Reading a helical minibinder against a methionine sulfoxide reductase, one mutation at a time

The target here is peptide methionine sulfoxide reductase from Agrococcus jejuensis, an enzyme family that repairs oxidized methionine; the sequence shown may be a single domain of it. The chemical problem is a mixed surface. The strands offer a tryptophan that wants greasy company, but histidines, arginines and a lysine surround it, a few glutamates sit nearby, and an adjoining loop exposes small polar groups and its own backbone. A binder has to cover the greasy part without burying charges badly, and still answer the polar rim.

Structures and verdicts on binding alike come out of a computation, and nothing here has been measured at the bench.

Target sequence: MHHDDLDALVDRVPLGWSRHDVDGRAWGLTRVDHAEGRSSTIEGEELGGTGRMSANVWRTASGTHLKPCEMPAEQVLAVLRALPTTD

Starting binder, a 93-residue minibinder: LKELIKKIFEKFKKLIKKFRRKNPKQKKILKSLYYAADLFLSKIESDDTTITETDYIEIFDIPITILKEQGLDEEAEELEELKKELEEVVEKA

Predicted starting complex, target first:
């Protein structure tokens, strides 16, 4: 069982728009950072489908905090966990 | 201390709600600031021990920076004044 650190999950998403394979389906993810990377917005959509994810990420001295946008955290995390790890 | 910090974050939410009504071009980013306050209020209510008094102060600094990035300098000043209230509450404890 893998335990993924939230920072590592966010790091899988490049700044700006990028295309990813998520469990065999094409997704477009968009990452925008604010406050010099202390806040990030990640939005995702399944290309040719109806899948969606949206969340804000806040980085403070105590760690990284995920706030999903009107959806369960599992919906966001499932997409991020399906992304390939960076080499 | 917990109840005082909660009251300050409730004031934060009211300010962001006002900022959202006054600034339609920035409505989306201001909505995210509002929900950030909800996130940290819920961590306070759940007694999340990973959150410290320093974290509460830093949580103000990020939105203040974002407001300045958006050109909302007057709004950033209002949040800075509220941050001073938080600092006084933390300092007295």
């Amino acid at each position: 069982m893998h335990h993924d650190d939230l920072d590592a999950l966010v790091d899988r998403v490049p700044l700006g728009w990028s295309r990813h394979d998520v469990d065999g389906r094409a997704w477009g993810l968009t990452r925008v950072d604010h406050a010099e990377g202390r806040s990030s917005t990640i939005e995702g959509e399944e290309l040719g489908g109806t899948g969606r994810m949206s969340a804000n990420v806040w980085r403070t001295a105590s760690g990284t905090h995920l706030k999903p946008c009107e959806m369960p955290a599992e919906q966001v995390l499932a997409v991020l966990r399906a992304l390939p790890t960076t080499d | 201390l917990k109840e005082l910090i909660k009251k300050i974050f409730e004031k934060f939410k009211k300010l962001i709600k006002k900022f959202r009504r006054k600034n339609p071009k920035q409505k989306k980013i201001l909505k995210s600031l509002y929900y950030a306050a909800d996130l940290f209020l819920s961590k306070i209510e759940s007694d999340d021990t990973t959150i410290t008094e320093t974290d509460y102060i830093e949580i103000f600094d990020i939105p203040i920076t974002i407001l300045k990035e958006q050109g909302l300098d007057e709004e950033a000043e209002e949040l800075e004044e509220l941050k001073k209230e938080l600092e006084e509450v933390v300092e007295k404890a």

The binder meets the target with its second and third helices. On helix 2, Leu33 and Ala36 lie against the target's Trp58, Phe40 and Lys43 against His65, and Lys28 and Lys31 form salt bridges with the target's Glu43 and Glu70. On helix 3, Ile62 and Ile66 also reach Trp58, while Asp55 and Glu58 address the loop around Ala61. Each trial below changes the parent sequence, meaning the best design so far.

Trial 1 is E69K, near the end of the interface on helix 3. In the parent sequence, the Glu69 side chain hydrogen-bonds to the backbone of the target's Ala35. Carrying E69K, the binder is predicted to bind worse than the parent sequence, which stays unchanged. The model can't place Lys69 reliably, so its new contacts are unknown. Probably the reversed charge can't stand in for glutamate in that hydrogen bond.

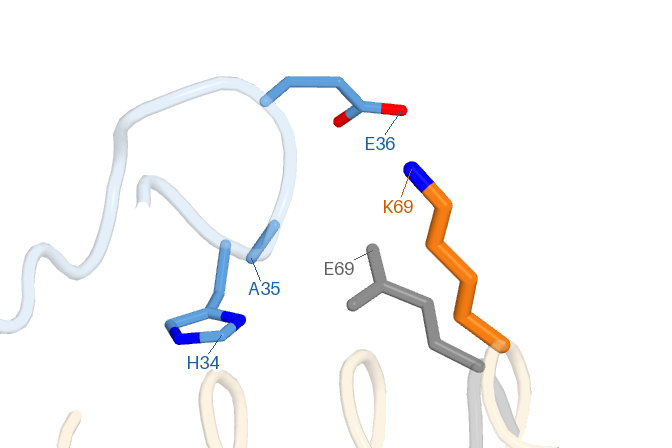
Close-up of E69K, with the old side chain in gray, the new one in orange, and the target's His34, Ala35 and Glu36 in blue. Each close-up shows one of several predicted models, with close polar atoms joined by dashes; the text follows the consensus of the predictions, so the two can differ.

Trial 2 stays at the same position with E69Y, replacing the same glutamate and its hydrogen bond to the Ala35 backbone. Variant E69Y, scored against the target: a predicted loss in affinity, so Glu69 remains. Again there is no trustworthy position for the new side chain. Tyrosine is bulky and lacks the acid group, and the missing acid is the likely common thread with lysine.

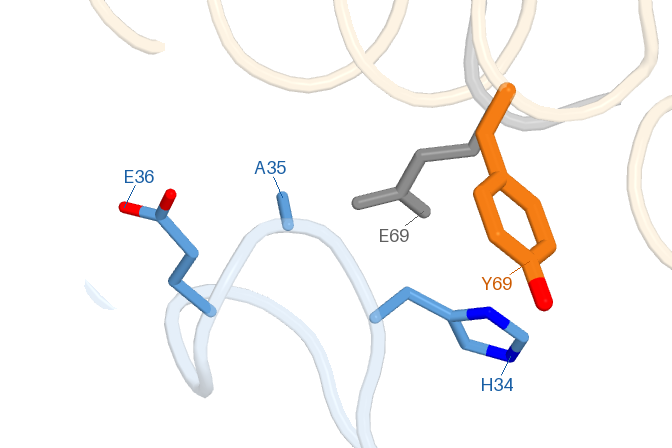
Close-up of E69Y, the variant laid onto the earlier design's pose, with the target's His34, Ala35 and Glu36.

Trial 3 is I66L, one turn back along helix 3. Ile66 rests against the target's His34 and Trp58. Versus the parent sequence, the I66L variant is probably the weaker binder, and isoleucine is kept. The contacts of Leu66 can't be read with any confidence. Since the two side chains are equally greasy and equal in size, the difference presumably lies in shape: leucine branches farther from the backbone.

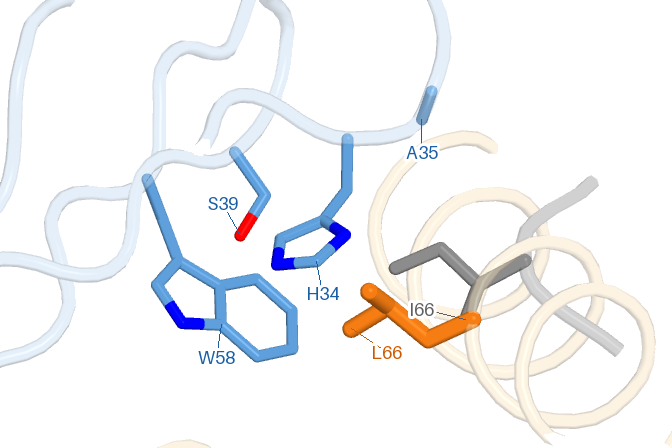
Close-up of I66L, with the target's His34, Ala35, Ser39 and Trp58.

Trial 4 moves to helix 2 with L33H. Leu33 covers part of the target's Trp58. The predicted affinity conferred by L33H trails that of the parent sequence, so the mutation is dropped. Where His33 ends up is uncertain. Histidine is aromatic but more polar than leucine, and it is probably a poorer greasy partner for the tryptophan here.

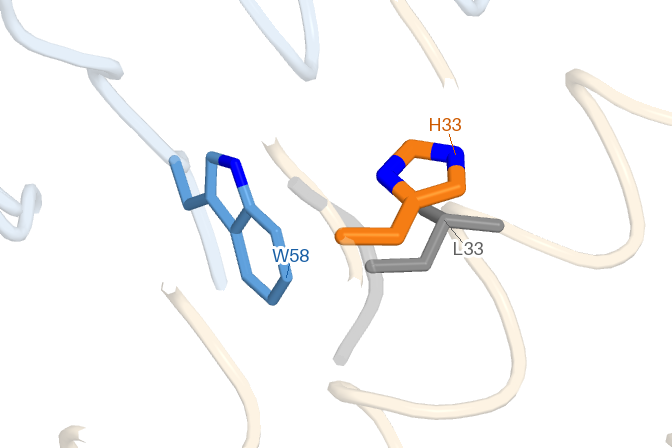
Close-up of L33H, with the target's Trp58.

Trial 5 is D55K, at the start of the helix 3 contact region. Asp55 is busy: its side chain hydrogen-bonds to the target's Thr60 and Ser62 and to the backbone of Ala61 and Ser62, and it also touches Ser62. One would expect the D55K variant, compared with the parent sequence, to bind the target more weakly; Asp55 stays. No dependable pose shows what Lys55 does. The plain inference is that a longer, positively charged side chain can't take over the acid's hydrogen bonds.

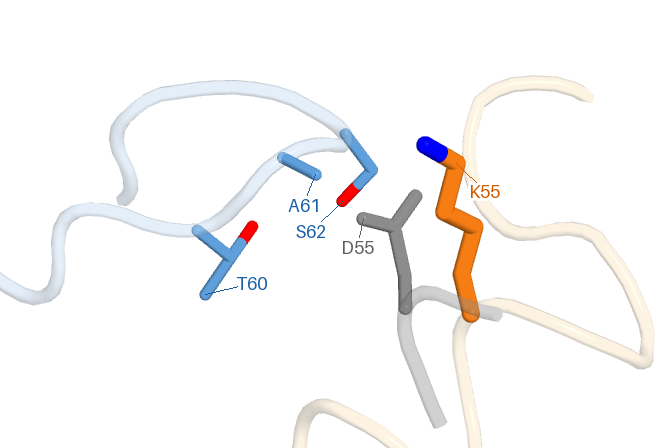
Close-up of D55K, with the target's Thr60, Ala61 and Ser62.

Trial 6 is I62L, in the middle of helix 3. Ile62 contacts the target's Trp58 and the side chain of Arg38. It is binding to the target that is assessed for the I62L variant; by prediction, the variant binds less strongly than the parent sequence, which is retained. The model leaves the placement of Leu62 in doubt. Greasiness hardly changes, so a poorer fit of leucine's shape is the likeliest reason.

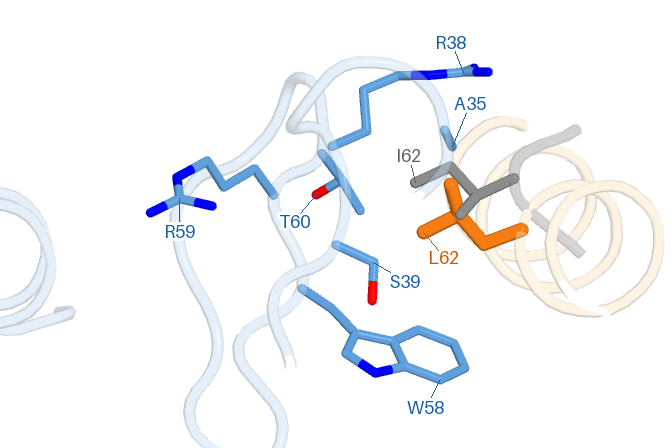
Close-up of I62L, with the target's Ala35, Arg38, Ser39, Trp58, Arg59 and Thr60.

Trial 7 tries I62E at that same position, swapping the greasy contact with Trp58 and Arg38 for an acid. Carrying I62E, the binder is predicted to bind far worse than the parent sequence, and Ile62 stays. There is no reliable pose to interpret. A negative charge might look attractive beside Arg38, but the cost of placing it against the tryptophan probably outweighs that.

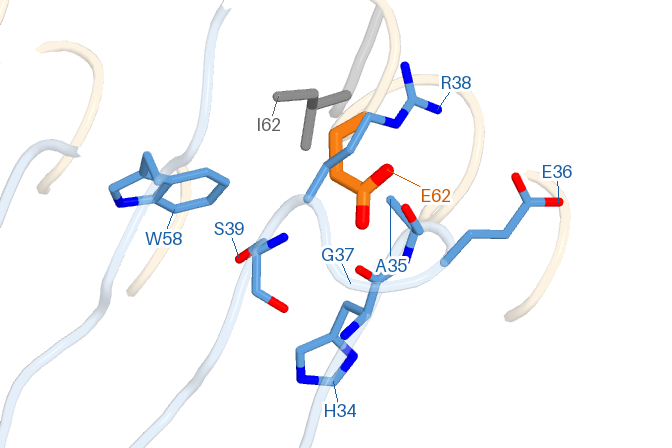
Close-up of I62E, the variant laid onto the earlier design's pose, with the target's His34, Ala35, Glu36, Gly37, Arg38, Ser39 and Trp58.

Trial 8 returns to position 55 with D55E, which keeps the acid and lengthens it. The aspartate being replaced holds the hydrogen bonds to Thr60, Ser62 and the loop backbone described above. Variant D55E, scored against the target: no real change in predicted affinity, and the parent sequence is kept. Glu55 still hydrogen-bonds to Thr60 and Ser62 and to the Ser62 backbone, and it now lies against Thr60, Ala61 and Ser62, though the bond to the Ala61 backbone is gone. Keeping the negative charge is probably what lets this position tolerate the extra length.

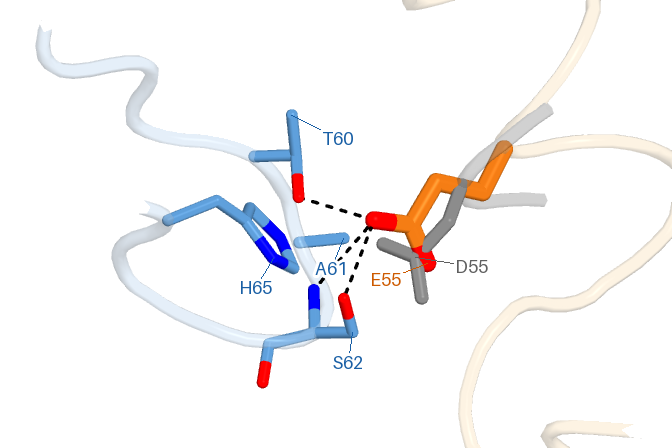
Close-up of D55E, with the target's Thr60, Ala61, Ser62 and His65.

Trial 9 is I66S, removing most of the side chain that touches the target's His34 and Trp58. Versus the parent sequence, the I66S variant is probably the weaker binder, so Ile66 is kept. The model isn't sure where Ser66 sits. Serine is small and polar, and it likely leaves the greasy contact with tryptophan unfilled.

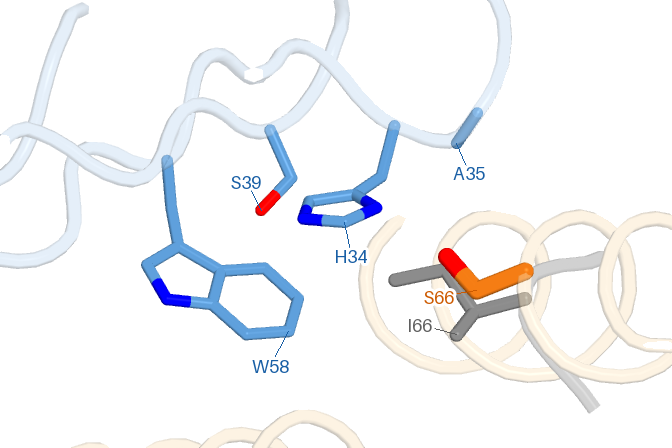
Close-up of I66S, with the target's His34, Ala35, Ser39 and Trp58.

Trial 10 is T65N, next door on helix 3. Thr65 makes a small contact with the target's Ala35. The predicted affinity conferred by T65N trails that of the parent sequence, and threonine remains. Asn65 has no position worth trusting. Asparagine has no methyl group to offer the alanine, which may be the reason.

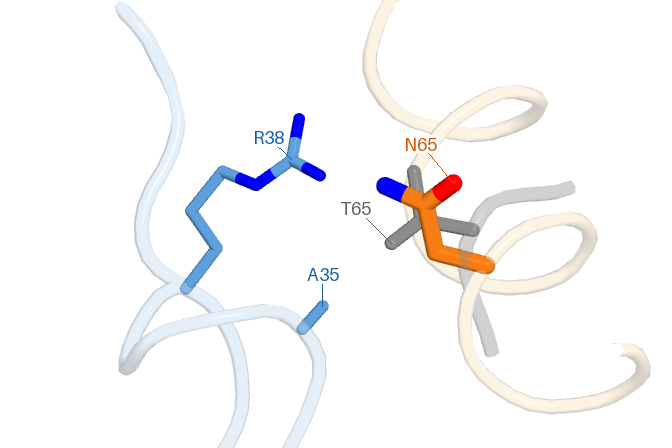
Close-up of T65N, with the target's Ala35 and Arg38.

Trial 11 is Y35D on helix 2. Tyr35 lies against the target's Lys67. One would expect the Y35D variant, compared with the parent sequence, to bind the target more tightly. The mutation is carried forward, and the parent sequence now has Asp35. The new side chain still touches Lys67, and no other contact changes with it. The likely benefit is charge: an acid suits a neighboring lysine.

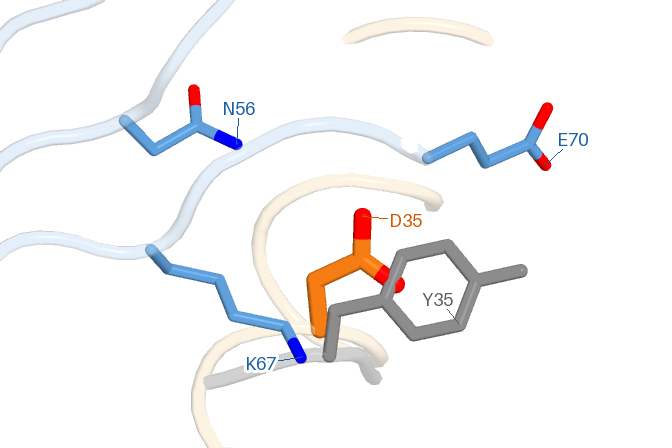
Close-up of Y35D, with the target's Asn56, Lys67 and Glu70.

Trial 12 is S32H, beside Asp35 on helix 2. Ser32 only grazes the target's Asn56 and Trp58. It is binding to the target that is assessed for the S32H variant; by prediction, the variant binds about as strongly as the parent sequence, and it isn't adopted. His32 hydrogen-bonds to Ser39 and Asn56 and leans on Thr41, Asn56 and Trp58. Asp35 gains a hydrogen bond to Asn56, and Asp38 a salt bridge with Lys67. Against that, Leu33 loses Trp58 and Leu39 loses His65, so the gains and losses plausibly cancel.

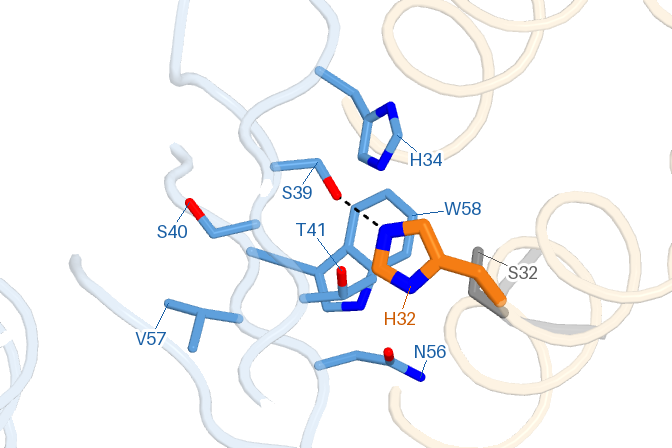
Close-up of S32H, with the target's His34, Ser39, Ser40, Thr41, Asn56, Val57 and Trp58.

Trial 13 is I62A, cutting back the side chain that touches the target's Arg38 and Trp58. Carrying I62A, the binder is predicted to bind about as well as the parent sequence, which keeps Ile62. Ala62 still reaches Trp58 but no longer Arg38. Elsewhere, Ile59 picks up Trp58 and Asp38 forms a salt bridge with Lys67, which may make up for the lost bulk. Read with the leucine and glutamate variants, this suggests the position needs a nonpolar side chain of suitable shape more than a large one.

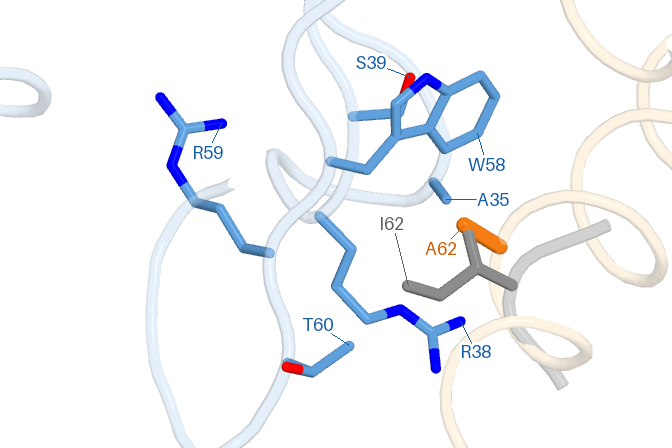
Close-up of I62A, with the target's Ala35, Arg38, Ser39, Trp58, Arg59 and Thr60.

Trial 14 is L39Y on helix 2, where Leu39 touches the target's His65 and Lys67. Variant L39Y, scored against the target: a predicted loss in affinity, so leucine stays. Tyr39 keeps Lys67 but not His65. Phe40 gains Trp58, while Asp35 loses Lys67, Lys43 loses His65 and Asp55 no longer rests against Ser62. The bulkier ring probably disturbs its neighbors more than it contributes.

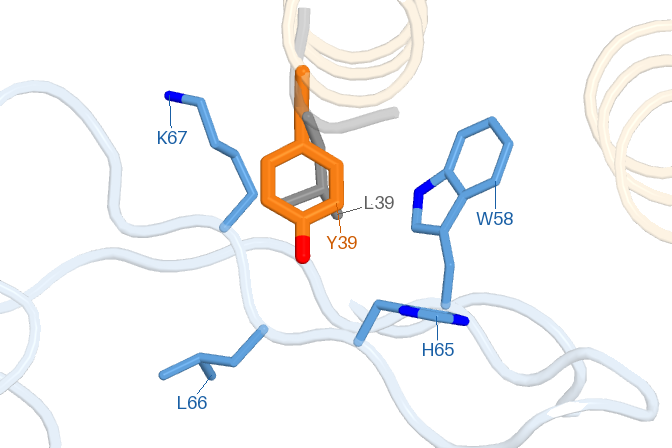
Close-up of L39Y, with the target's Trp58, His65, Leu66 and Lys67.

Trial 15 repeats I66L, this time with Asp35 in the parent sequence. Here Ile66 touches His34. Versus the parent sequence, the I66L variant is probably a much weaker binder, and Ile66 is kept once more. Leu66 again can't be placed reliably. The direction matches the earlier test, which supports a shape preference, though the contacts don't explain why the drop is larger.

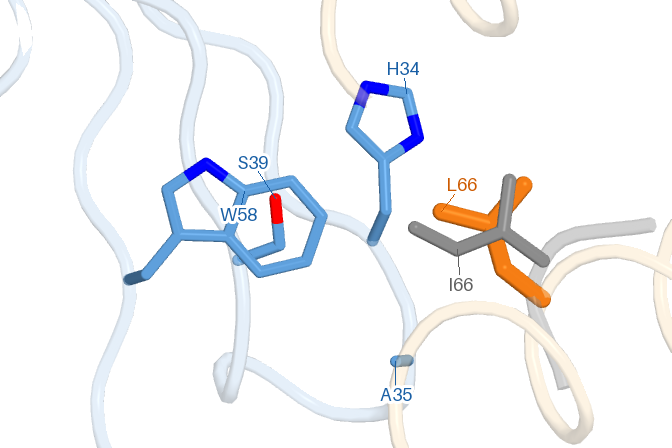
Close-up of I66L in the Asp35 background, with the target's His34, Ala35, Ser39 and Trp58.

Trial 16 is D38Q on helix 2. Asp38 makes only marginal contact with the target's Lys67. The predicted affinity conferred by D38Q trails that of the parent sequence, and aspartate is retained. Gln38 makes no lasting contact with the target, and Leu39 loses His65. Glutamine is polar but neutral, so the lost attraction to the lysine is a reasonable guess.

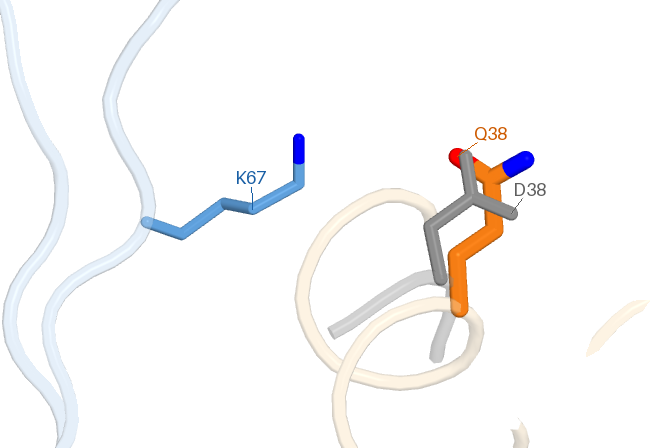
Close-up of D38Q, with the target's Lys67.

Trial 17 is S32N, at the position where serine just brushes Asn56 and Trp58. One would expect the S32N variant, compared with the parent sequence, to bind the target more tightly. It is carried forward, so the parent sequence now has Asn32 and Asp35. Asn32 hydrogen-bonds to the target's Asn56 and rests against it, while Leu39 loses His65. Asparagine probably wins a polar partner without histidine's bulk, and here Leu33 keeps its contact with Trp58.

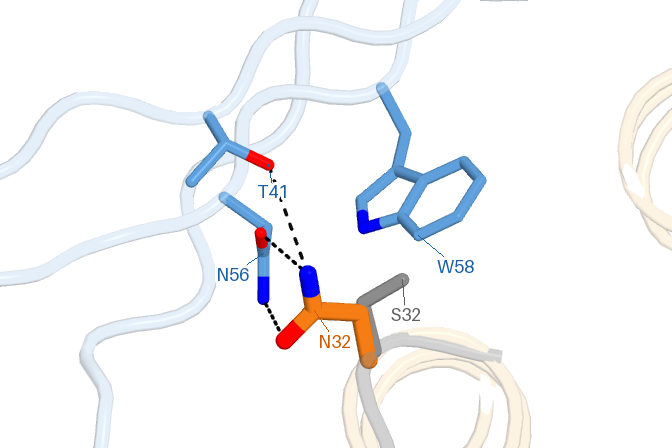
Close-up of S32N, with the target's Thr41, Asn56 and Trp58.

Trial 18 is E58D on helix 3. Glu58 touches the target's Thr60 and Ala61, and its side chain hydrogen-bonds to the Ala61 backbone. It is binding to the target that is assessed for the E58D variant; by prediction, the variant binds more strongly than the parent sequence. Asp58 therefore joins Asn32 and Asp35 in the parent sequence. It keeps the hydrogen bond and the touch on Thr60, giving up the one on Ala61, and Lys43 gains a hydrogen bond to His65. The shorter acid may simply fit the loop better.

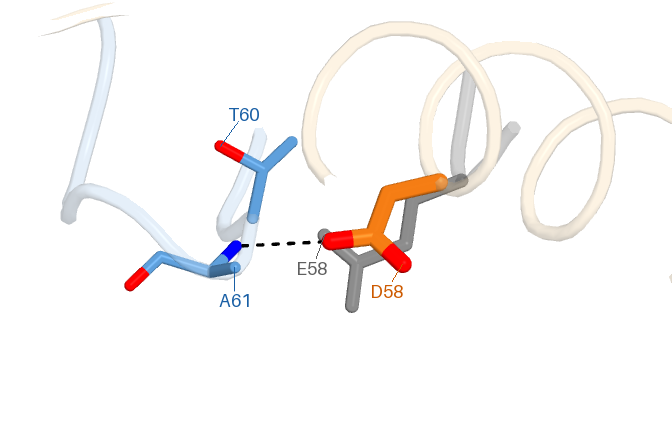
Close-up of E58D, with the target's Thr60 and Ala61.

Trial 19 is F40V on helix 2, where Phe40 lies against the target's His65. Carrying F40V, the binder is predicted to bind worse than the parent sequence, so Phe40 stays. Val40 has no lasting contact with the target. Lys43 loses its hydrogen bond to His65, and Asp55 loses the one to the Ala61 backbone. Valine is probably too small, and lacks the aromatic ring, to cover the histidine.

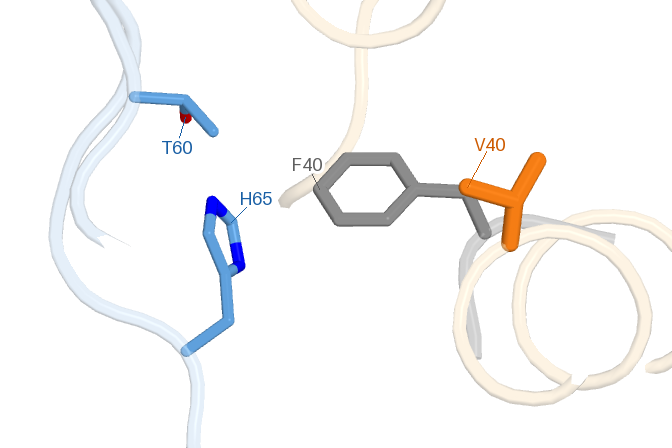
Close-up of F40V, with the target's Thr60 and His65.

The best design overall is therefore the starting binder with S32N, Y35D and E58D, and it is predicted to bind far better than the start.

Final binder: LKELIKKIFEKFKKLIKKFRRKNPKQKKILKNLYDAADLFLSKIESDDTTITETDYIDIFDIPITILKEQGLDEEAEELEELKKELEEVVEKA

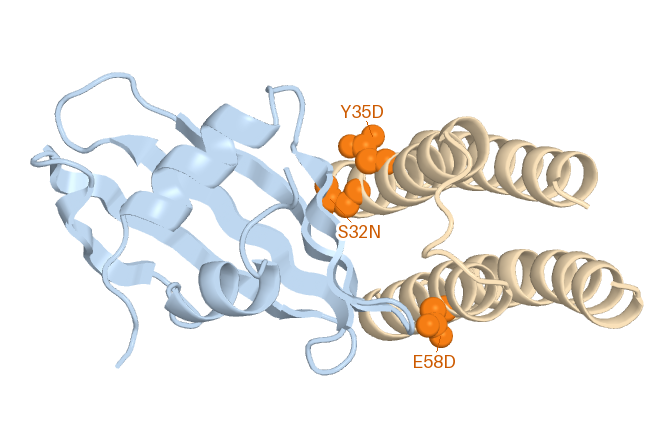
The whole final complex, target in pale blue and binder in pale orange, with the side chains that differ from the start as orange spheres.

What does this target want from a binder? Around Trp58, the predictions favor nonpolar side chains of the right shape. Leucine is preferred to histidine at 33. Isoleucine is preferred at 66, where leucine loses in both backgrounds and serine loses too. Position 62 takes isoleucine or alanine about equally, but not leucine, and least of all glutamate.

Facing the loop from Thr60 to Ser62, they favor acids. Position 55 accepts aspartate or glutamate but not lysine, and position 58 prefers the shorter aspartate. At the other end of helix 3, Glu69 is worth keeping for the Ala35 backbone, since neither lysine nor tyrosine replaces it, and Thr65 does better than asparagine beside Ala35.

Near Lys67, the predictions favor negative charge: aspartate beats tyrosine at 35 and glutamine at 38. Leucine is the better choice at 39 when the alternative is tyrosine. Next to Asn56, asparagine at 32 is favored over serine, while histidine makes more contacts there without a predicted gain. Against His65, phenylalanine at 40 outdoes valine. Lys28 and Lys31 pair sensibly with Glu43 and Glu70, but no trial tests them.

The things to avoid are a charge pressed against the tryptophan, a lysine in place of an acid that serves the loop or the Ala35 backbone, and the assumption that leucine and isoleucine are interchangeable. Several of the losing variants have no reliable pose, so the reasons offered for them are the least certain part of this account.